A binder at this site on the DUF3168 domain-containing protein from Actinomycetaceae had to satisfy a chemically mixed surface. Charged and polar side chains on the strands lay between loops carrying hydrophobic groups and exposed backbone, and covering such a surface displaces water from groups that then need new partners. The binder was a nanobody, numbered sequentially along its chain rather than by an antibody convention. All structures and binding outcomes were computed, and none was tested by experiment.

Target sequence: MAGRFPDALDAIEHILAGLVATVRWMPAQLDVLPVAHIRRRSGQSPTVTWQRTVRVQVDVYGQDRDATELVAEQVRDRLENHGGPHITPAGVIDRITVDLEPADTPFIADDLSLITLTVSAVCRATH

Starting nanobody: EVQLVESGGGLVQAGGSLRLSCVASGIDISDNVMAWYRQPPGNERDWVATIVARSTFYADSVKGRFTVSRDNAKNTLYLQMNSLEPEDTATYYCWDVQGNIWGQGTLVTVSS

Predicted complex (target, then binder):
Amino acid sequence: MAGRFPDALDAIEHILAGLVATVRWMPAQLDVLPVAHIRRRSGQSPTVTWQRTVRVQVDVYGQDRDATELVAEQVRDRLENHGGPHITPAGVIDRITVDLEPADTPFIADDLSLITLTVSAVCRATH
Amino acid sequence: EVQLVESGGGLVQAGGSLRLSCVASGIDISDNVMAWYRQPPGNERDWVATIVARSTFYADSVKGRFTVSRDNAKNTLYLQMNSLEPEDTATYYCWDVQGNIWGQGTLVTVSS
Repeated sequence: MAGRFPDALDAIEHILAGLVATVRWMPAQLDVLPVAHIRRRSGQSPTVTWQRTVRVQVDVYGQDRDATELVAEQVRDRLENHGGPHITPAGVIDRITVDLEPADTPFIADDLSLITLTVSAVCRATH
Repeated sequence: EVQLVESGGGLVQAGGSLRLSCVASGIDISDNVMAWYRQPPGNERDWVATIVARSTFYADSVKGRFTVSRDNAKNTLYLQMNSLEPEDTATYYCWDVQGNIWGQGTLVTVSS
């Protein structure tokens, strides 16, 4: 039977719930920090009939650089460190691997820090 | 091919205004962190302004005088510079932070 793949971004929002405010669209104002902005990146792996890999960039914004780095590492750990698949209301993600570890970006503004990581989410089709 | 091209620089009297444009091609800048930097003659490149979504951030030296904005339909970043001072004389560069792409720069000269 044909299956449907989960929305990887919806699933990741659920996985990060309670750790950091996570958005697919940046808010008009950056009033609440820290916030994680998630989006798909080009270069997805080819889809086989029952499995798809989605690359996701996670941009963690915060005021204090050290605190922002800590949140980014917590995000990294929440996404990768598991004893099994991520089971979410948006679907099941079999595995998340870190492609690019949390890394500093150059200076972007006074009192605003950005730490970026990239992950691959292995999604499985369901009925 | 990815490019950022600045324009709108020139010679202007102190107290005047200029509007710089940075047109992007090969990428869509609407979701990216975009910034303006400037390099005064003989000096290092200094941060001027940054836009994240619709939130804007400014160096203290330009607050209240400069406004950064973007027009997503035109894939263009703007810098409106008002009440220009001789110390604003510099080559102005736009920067796509996520893509790590810089423009070639546009020269602004403010005479007293």

In the starting model, binder Tyr37, Trp47 and Thr50 hydrogen-bonded to the backbone of target Phe107 and Ile108, while Trp95 and Val97 of CDR3 rested against the same loop. CDR2 also reached the target loop spanning Met26 to Leu30, and CDR1 met target Arg39 and Tyr61 on the strands. This design was the first running best.

## Variant 1: positions 50, 53 and 57

Predicted affinity after Thr50→Asp, Ala53→Leu and Phe57→Ile, all in CDR2, stood far below that of the running best. The variant could not be placed reliably on the target, so its contacts were unknown. Thr50 had lain against target Ile108 and bonded to its backbone, and burying a charge there may have been costly, although the three replacements were not separated.

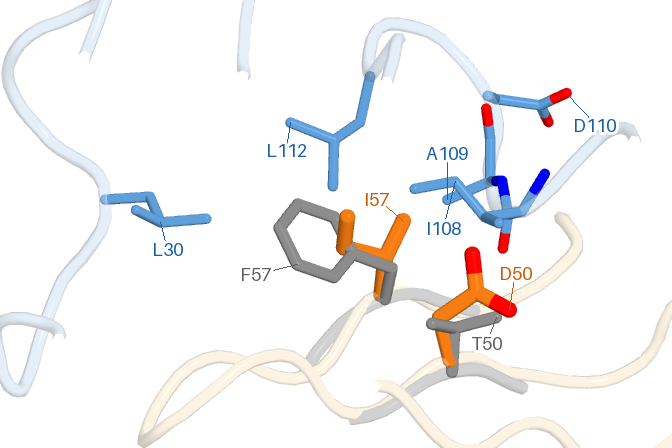
Phe57→Ile and Thr50→Asp laid onto the earlier pose near target Ile108, Ala109 and Leu112, with old side chains gray, new ones orange and target residues blue. The close-ups each come from a single predicted structure, whose polar contacts are dashed; a bond that most other predictions lack is treated as absent in the text.

## Variant 2: position 53

In the modelled complex, the Ala53→Leu variant bound less favorably than the running best. Leucine touched target Met26, as alanine had, while binder Ser55 lost its packing against target Leu30. The extra bulk found no new partner and may have displaced CDR2.

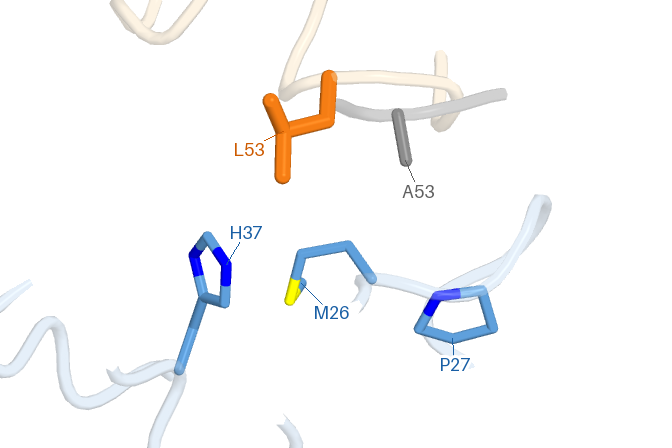
Ala53→Leu beside target Met26, Pro27 and His37.

## Variant 3: position 57

With Phe57→Arg, the target was expected to be held more tightly, and this variant became the running best. Phenylalanine had rested on target Ala109 and Leu112. Arginine kept the Ala109 contact and formed a salt bridge with target Asp111, suggesting that a positive charge suited this acidic loop. Elsewhere, binder Gln98 gained contacts with target Asp59 and Leu114, while binder Trp47 and Ser55 lost some packing.

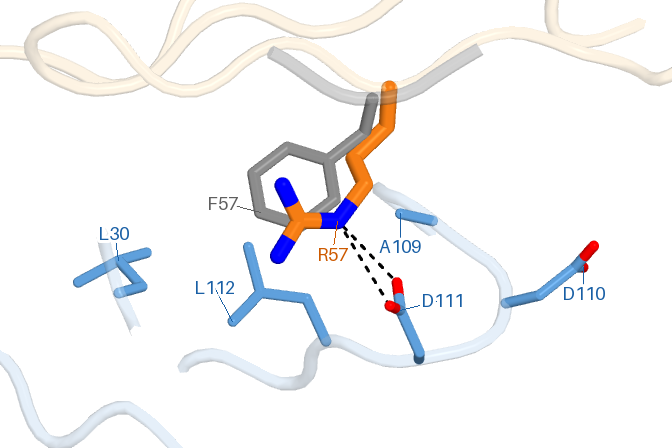
Phe57→Arg beside target Ala109, Asp111 and Leu112.

## Variant 4: positions 32, 33 and 98

Adding Asn32→Asp and Val33→Ala in CDR1 and Gln98→Leu in CDR3 was predicted to weaken binding. Asp32 turned a hydrogen bond with target Arg39 into a salt bridge, but Ala33 gave up close packing against target Tyr61 and Ile108. Leu98 lay against target Asp59 without glutamine's hydrogen bonds to that residue and Tyr61, a plausible cost among several changes.

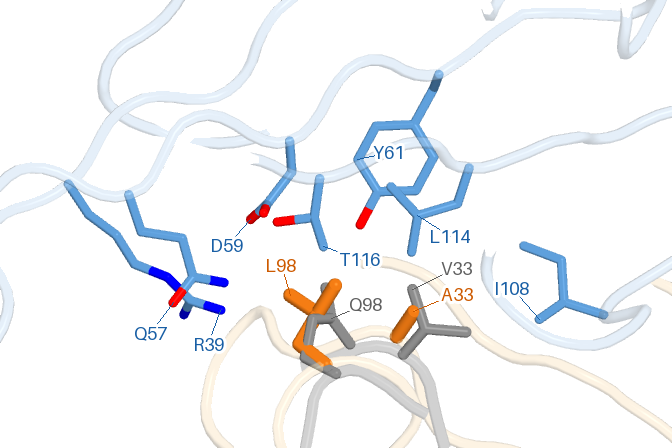
Gln98→Leu and Val33→Ala near target Asp59, Tyr61, Ile108 and Leu114.

## Variant 5: position 53

Computed affinity after Ala53→Gly fell below that of the running best. Alanine had grazed target Met26 and Pro27, whereas glycine made no lasting contact, and binder Ser55 lost its hydrogen bond to the backbone of target Leu30. Removing the methyl group may have left CDR2 too flexible.

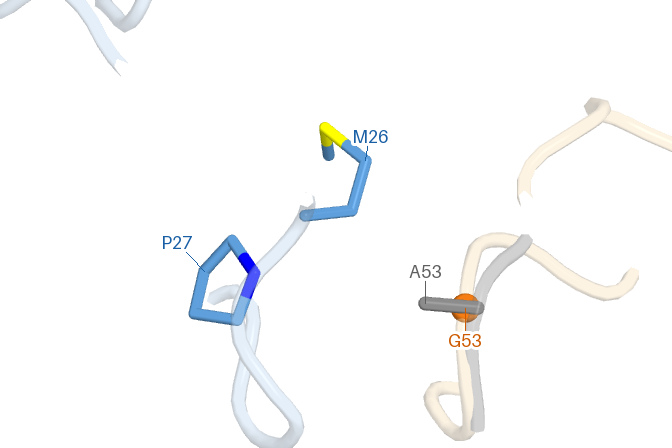
Ala53→Gly beside target Met26 and Pro27.

## Variant 6: position 98

Modelled with the target, the Gln98→Thr variant bound far less favorably than the running best. Glutamine had hydrogen-bonded to target Asp59 and Tyr61 and touched Leu114, but threonine offered only a backbone hydrogen bond to target Gln57. Its short, branched side chain probably could not reach the former partners. The bond from binder Ser55 to target Leu30 was also lost.

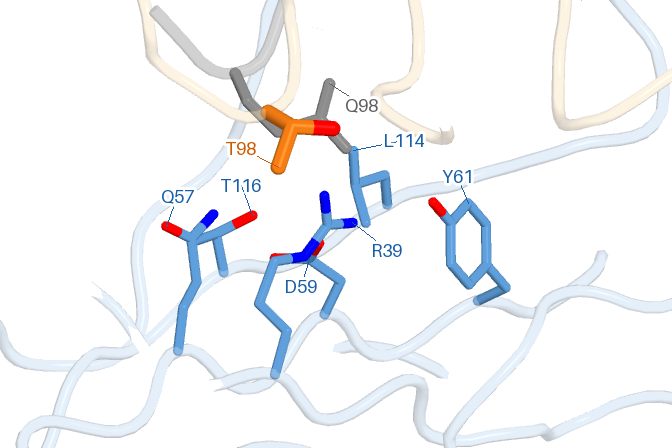
Gln98→Thr among target Gln57, Asp59, Tyr61 and Leu114.

## Variant 7: positions 31, 33 and 99

With Asp31→Glu, Val33→Ala and Gly99→Asn, a tighter hold on the target was predicted, and all three were carried forward. In CDR1, Asp31 had only brushed target His37 and Arg39, whereas the longer glutamate settled against His37. Ala33 retained just a marginal contact with target Tyr61, and position 99 in CDR3 had no stable partner before or after. The added reach at position 31 was a possible explanation, but it was not isolated.

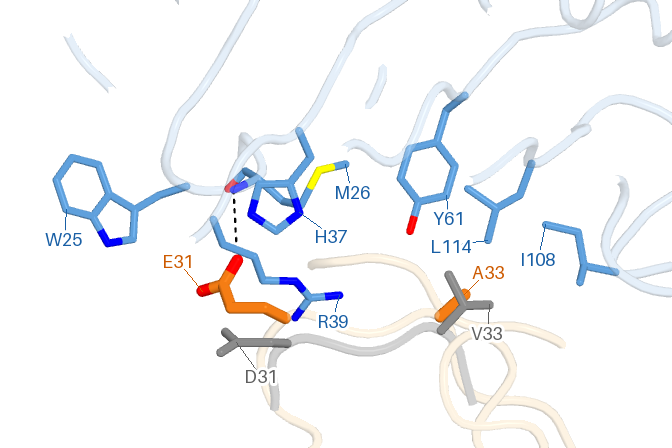
Asp31→Glu and Val33→Ala near target His37, Arg39 and Tyr61.

## Variant 8: position 53

Introducing Ala53→Asp was expected to make binding far weaker. Alanine had sat lightly against target Met26, Pro27 and Ala28, and no dependable binding geometry emerged with aspartate. A carboxylate beside these nonpolar residues would presumably shed water with little compensation.

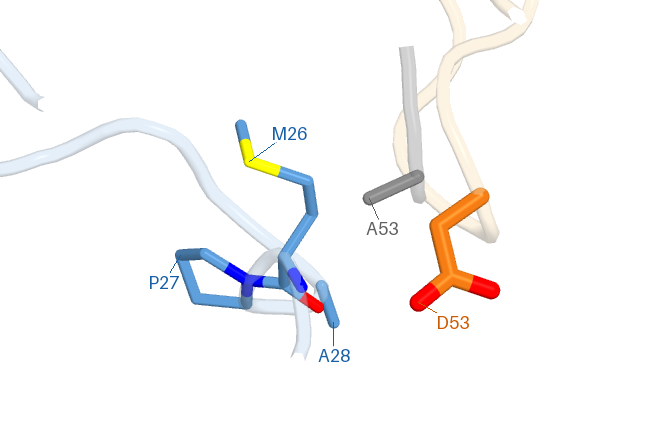
Ala53→Asp with target Met26, Pro27 and Ala28.

## Variant 9: positions 52, 55 and 57

Predicted affinity after Val52→Ile, Ser55→Tyr and Arg57→Asn lay far below that of the running best. Ile52 kept target Tyr61 and exchanged Leu30 for Met26, while Tyr55 extended from target Leu30 to Ala109 and Leu112. Asn57, however, only skimmed the acidic loop. The lost salt bridge to target Asp111 may have outweighed the added packing, though the bulky tyrosine could also have contributed.

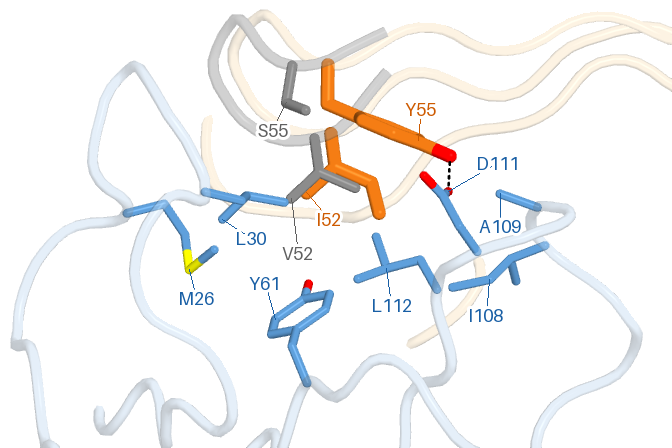
Val52→Ile and Ser55→Tyr near target Met26, Leu30, Tyr61 and Leu112.

## Variant 10: positions 31 and 32

In the computed complex, the variant carrying Glu31→Leu and Asn32→Phe bound much less favorably than the running best. Position 31 moved from target His37 to Trp25, and Phe32 leaned on target Arg39 where asparagine had made a hydrogen bond. Binder Arg54 and Gln98 also lost packing. Nonpolar contact appeared to be a poor substitute for polar pairing on this patch.

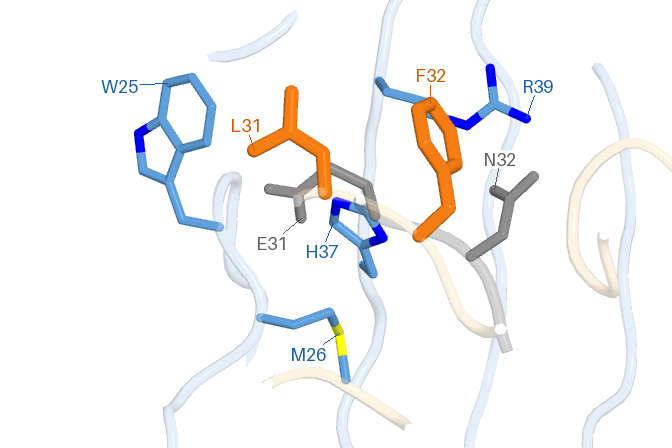
Glu31→Leu and Asn32→Phe beside target Trp25, His37 and Arg39.

## Variant 11: position 31

With Glu31→Lys, the target was expected to be held far more weakly. Glutamate's packing against target His37 gave way to glancing contacts with Trp25, His37 and Arg39. Repulsion between lysine and target Arg39 was a likely cause. Elsewhere, binder Gln98 lost packing against target Asp59, while binder Trp47 regained contact with target Asp110.

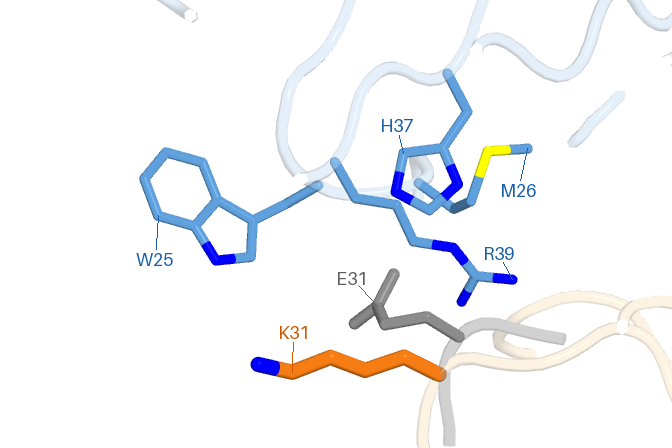
Glu31→Lys near target Trp25, His37 and Arg39.

## Variant 12: position 31

Adding Glu31→Ile to the binder weakened predicted binding. Isoleucine rested against target Arg39 instead of His37, but its side chain offered neither an opposite charge nor a hydrogen bond. The penalty was smaller than with lysine, consistent with losing a polar partner without adding repulsion.

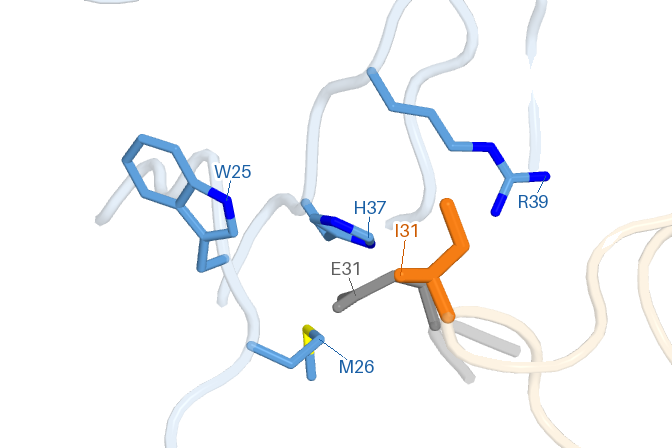
Glu31→Ile beside target His37 and Arg39.

## Variant 13: positions 33 and 52

Modelled affinity after Ala33→Asp and Val52→Met stood below that of the running best. Asp33 gained a hydrogen bond to target Tyr61, but Met52 left target Leu30 and Tyr61 for Leu112. Binder Glu31 traded target His37 for a salt bridge with Arg39, and packing increased in CDR3 while decreasing at binder Ser55 and Arg57. These mixed changes did not single out a cause.

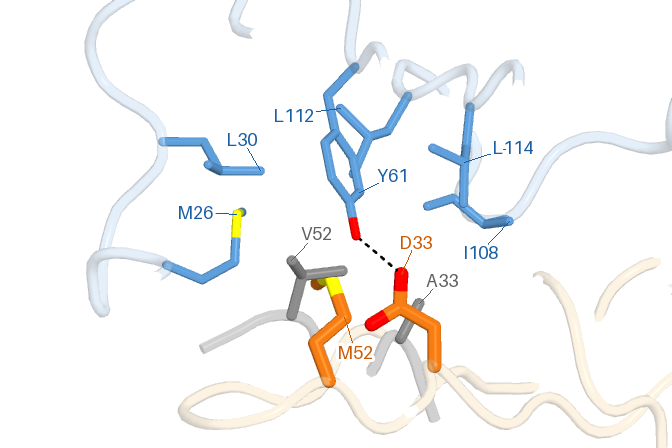
Val52→Met and Ala33→Asp near target Leu30, Tyr61 and Leu112.

## Variant 14: positions 54 and 98

In the modelled complex, the variant with Arg54→Glu and Gln98→Asn bound more favorably and became the running best. Glu54 stayed against target Ala28 and added a hydrogen bond between their backbones. Asn98 lost contact with target Leu114 but preserved the bonds to Asp59 and Tyr61 and added a backbone bond to Gln57. The shorter amide may have drawn CDR3 closer, although either replacement could have produced the gain. Binder Glu31 and Trp95 also picked up packing.

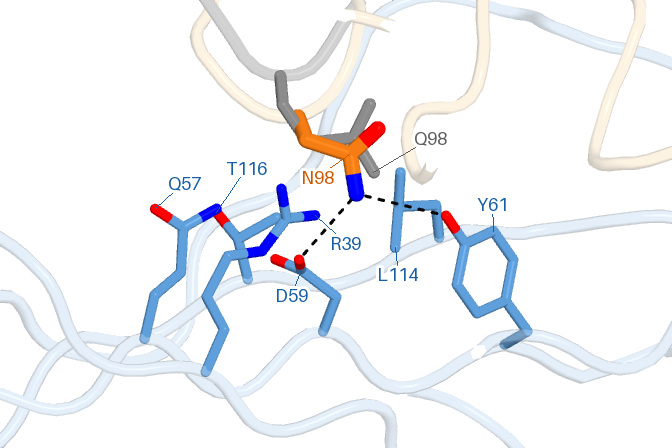
Gln98→Asn among target Gln57, Asp59 and Tyr61.

## Variant 15: positions 50 and 54

With Thr50→Ile and Glu54→Phe, a weaker hold on the target was predicted. Phe54 reproduced glutamate's contacts with target Ala28, including the backbone bond. Ile50 still touched target Ile108 but lacked the hydroxyl needed to bond to its backbone, making position 50 the likelier source of the loss.

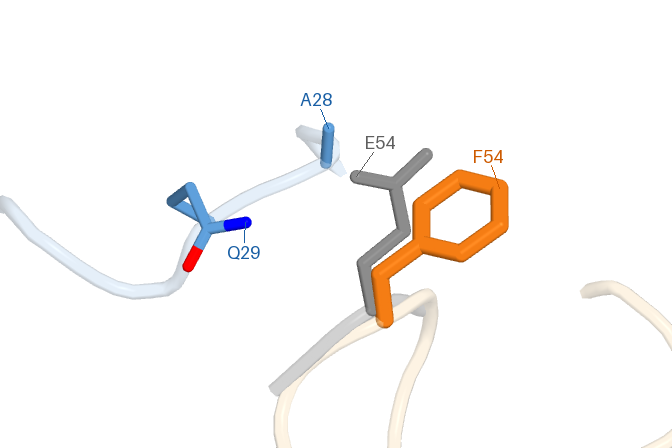
Glu54→Phe beside target Ala28 and Gln29.

## Variant 16: positions 31, 32 and 52

Adding Glu31→Asn, Asn32→Asp and Val52→Ile was expected to tighten binding, and all three entered the running best. Like glutamate, Asn31 touched target Trp25 and bonded to the Met26 backbone, but it also hydrogen-bonded to the Arg24 backbone, to His37 and, through its own backbone, to Arg39. Asp32 formed a salt bridge with target Arg39, which binder Asn98 now bonded as well. Ile52 added target Met26 to valine's contacts with Leu30 and Tyr61.

Together, these gains apparently outweighed some lost CDR3 packing and the approach of binder Asp60 to the like-charged target Asp110. Asp32 and Ile52 had each appeared in a rejected variant, showing that a combination's outcome need not apply to each member.

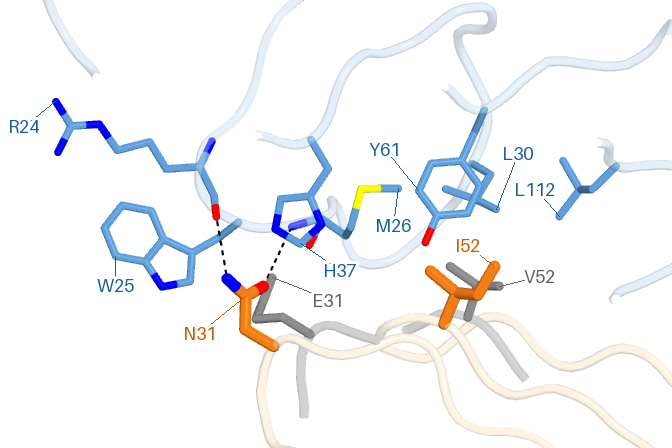
Glu31→Asn and Val52→Ile near target Arg24, Trp25, Met26, Leu30, His37 and Tyr61.

## Variant 17: positions 52 and 55

Computed affinity after Ile52→Asp and Ser55→Lys dropped far below that of the running best, and the variant's position on the target was uncertain. Ser55 had made only faint contact with target Ala28 and Leu30, whereas Ile52 had nestled among target Met26, Leu30 and Tyr61. Placing a charge in that hydrophobic cluster was probably the greater disruption.

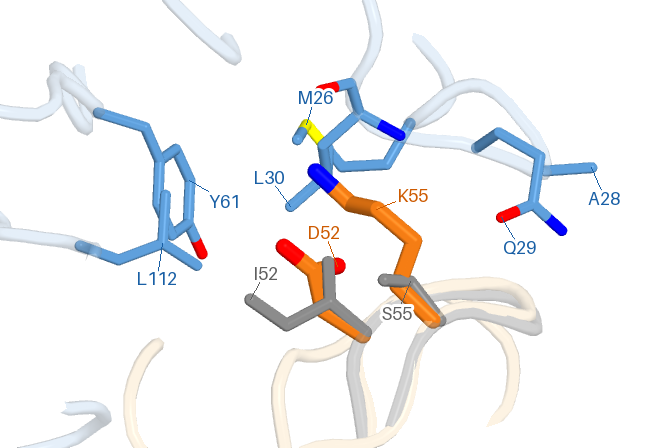
Ile52→Asp and Ser55→Lys laid onto the earlier pose near target Met26, Ala28, Leu30 and Tyr61.

## Variant 18: positions 50, 52 and 98

Modelled with the target, the variant combining Thr50→Ile, Ile52→Val and Asn98→Ile bound far less favorably than the running best. Ile50 shifted to target Phe107, and both it and binder Trp47 lacked the earlier bonds to the target Ile108 backbone. Val52 no longer reached target Met26. Ile98 made backbone bonds to target Arg41 and Gln57 but forfeited the amide's bonds to Arg39, Asp59 and Tyr61, and binder Asn31 lost part of its network. This broad loss of hydrogen bonding probably exceeded the gains at binder Tyr37, Glu54 and Arg57.

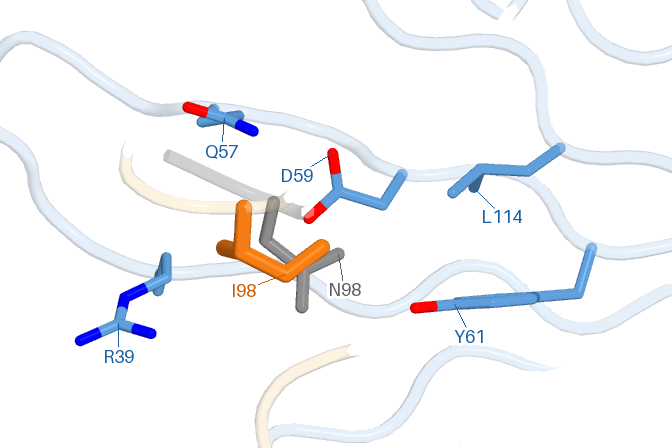
Asn98→Ile among target Arg39, Gln57, Asp59 and Tyr61.

## The resulting design

Variant 16 was the best overall, with predicted binding far stronger than that of the starting nanobody. It carried Asp31→Asn, Asn32→Asp, Val33→Ala, Val52→Ile, Arg54→Glu, Phe57→Arg, Gln98→Asn and Gly99→Asn, and its interface was modelled with confidence.

Final sequence: EVQLVESGGGLVQAGGSLRLSCVASGIDISNDAMAWYRQPPGNERDWVATIIAESTRYADSVKGRFTVSRDNAKNTLYLQMNSLEPEDTATYYCWDVNNNIWGQGTLVTVSS

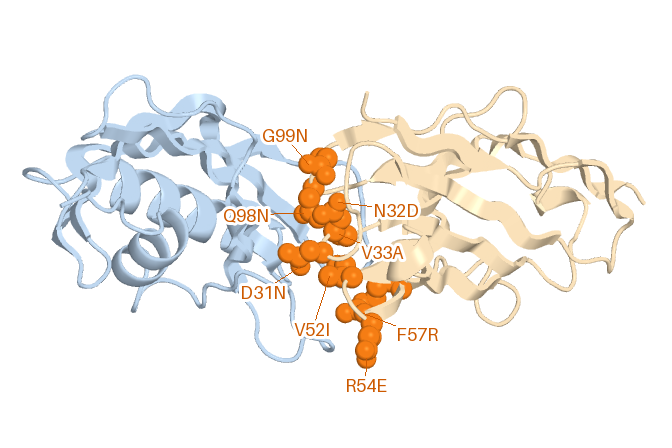
The whole final complex, with the target pale blue, the binder pale orange and side chains that differ from the start as orange spheres.

## What the predictions favored

Against the target's strands, the predictions favored polar partners. These were an amide at binder position 98 for target Asp59 and Tyr61, and the pairing of binder Asn31 and Asp32 around target His37 and Arg39. Along the target loop from Pro106 to Asp111, the favored designs retained backbone hydrogen bonds from binder Tyr37, Trp47 and Thr50 and packing from Trp95 and Val97, though of these only Thr50 was varied. Binder Arg57, facing target Asp111, was the only improvement isolated as a single replacement. Near target Met26 and Leu30, the predictions favored a branched hydrophobic residue at binder position 52 and alanine at 53.

Single replacements argued against lysine or isoleucine at binder position 31, leucine, glycine or aspartate at 53, and threonine at 98. Combined replacements suggested, less directly, avoiding aspartate at 50 or 52, loss of the positive charge at 57, and nonpolar side chains in place of the hydrogen-bonding groups at 32, 50 and 98.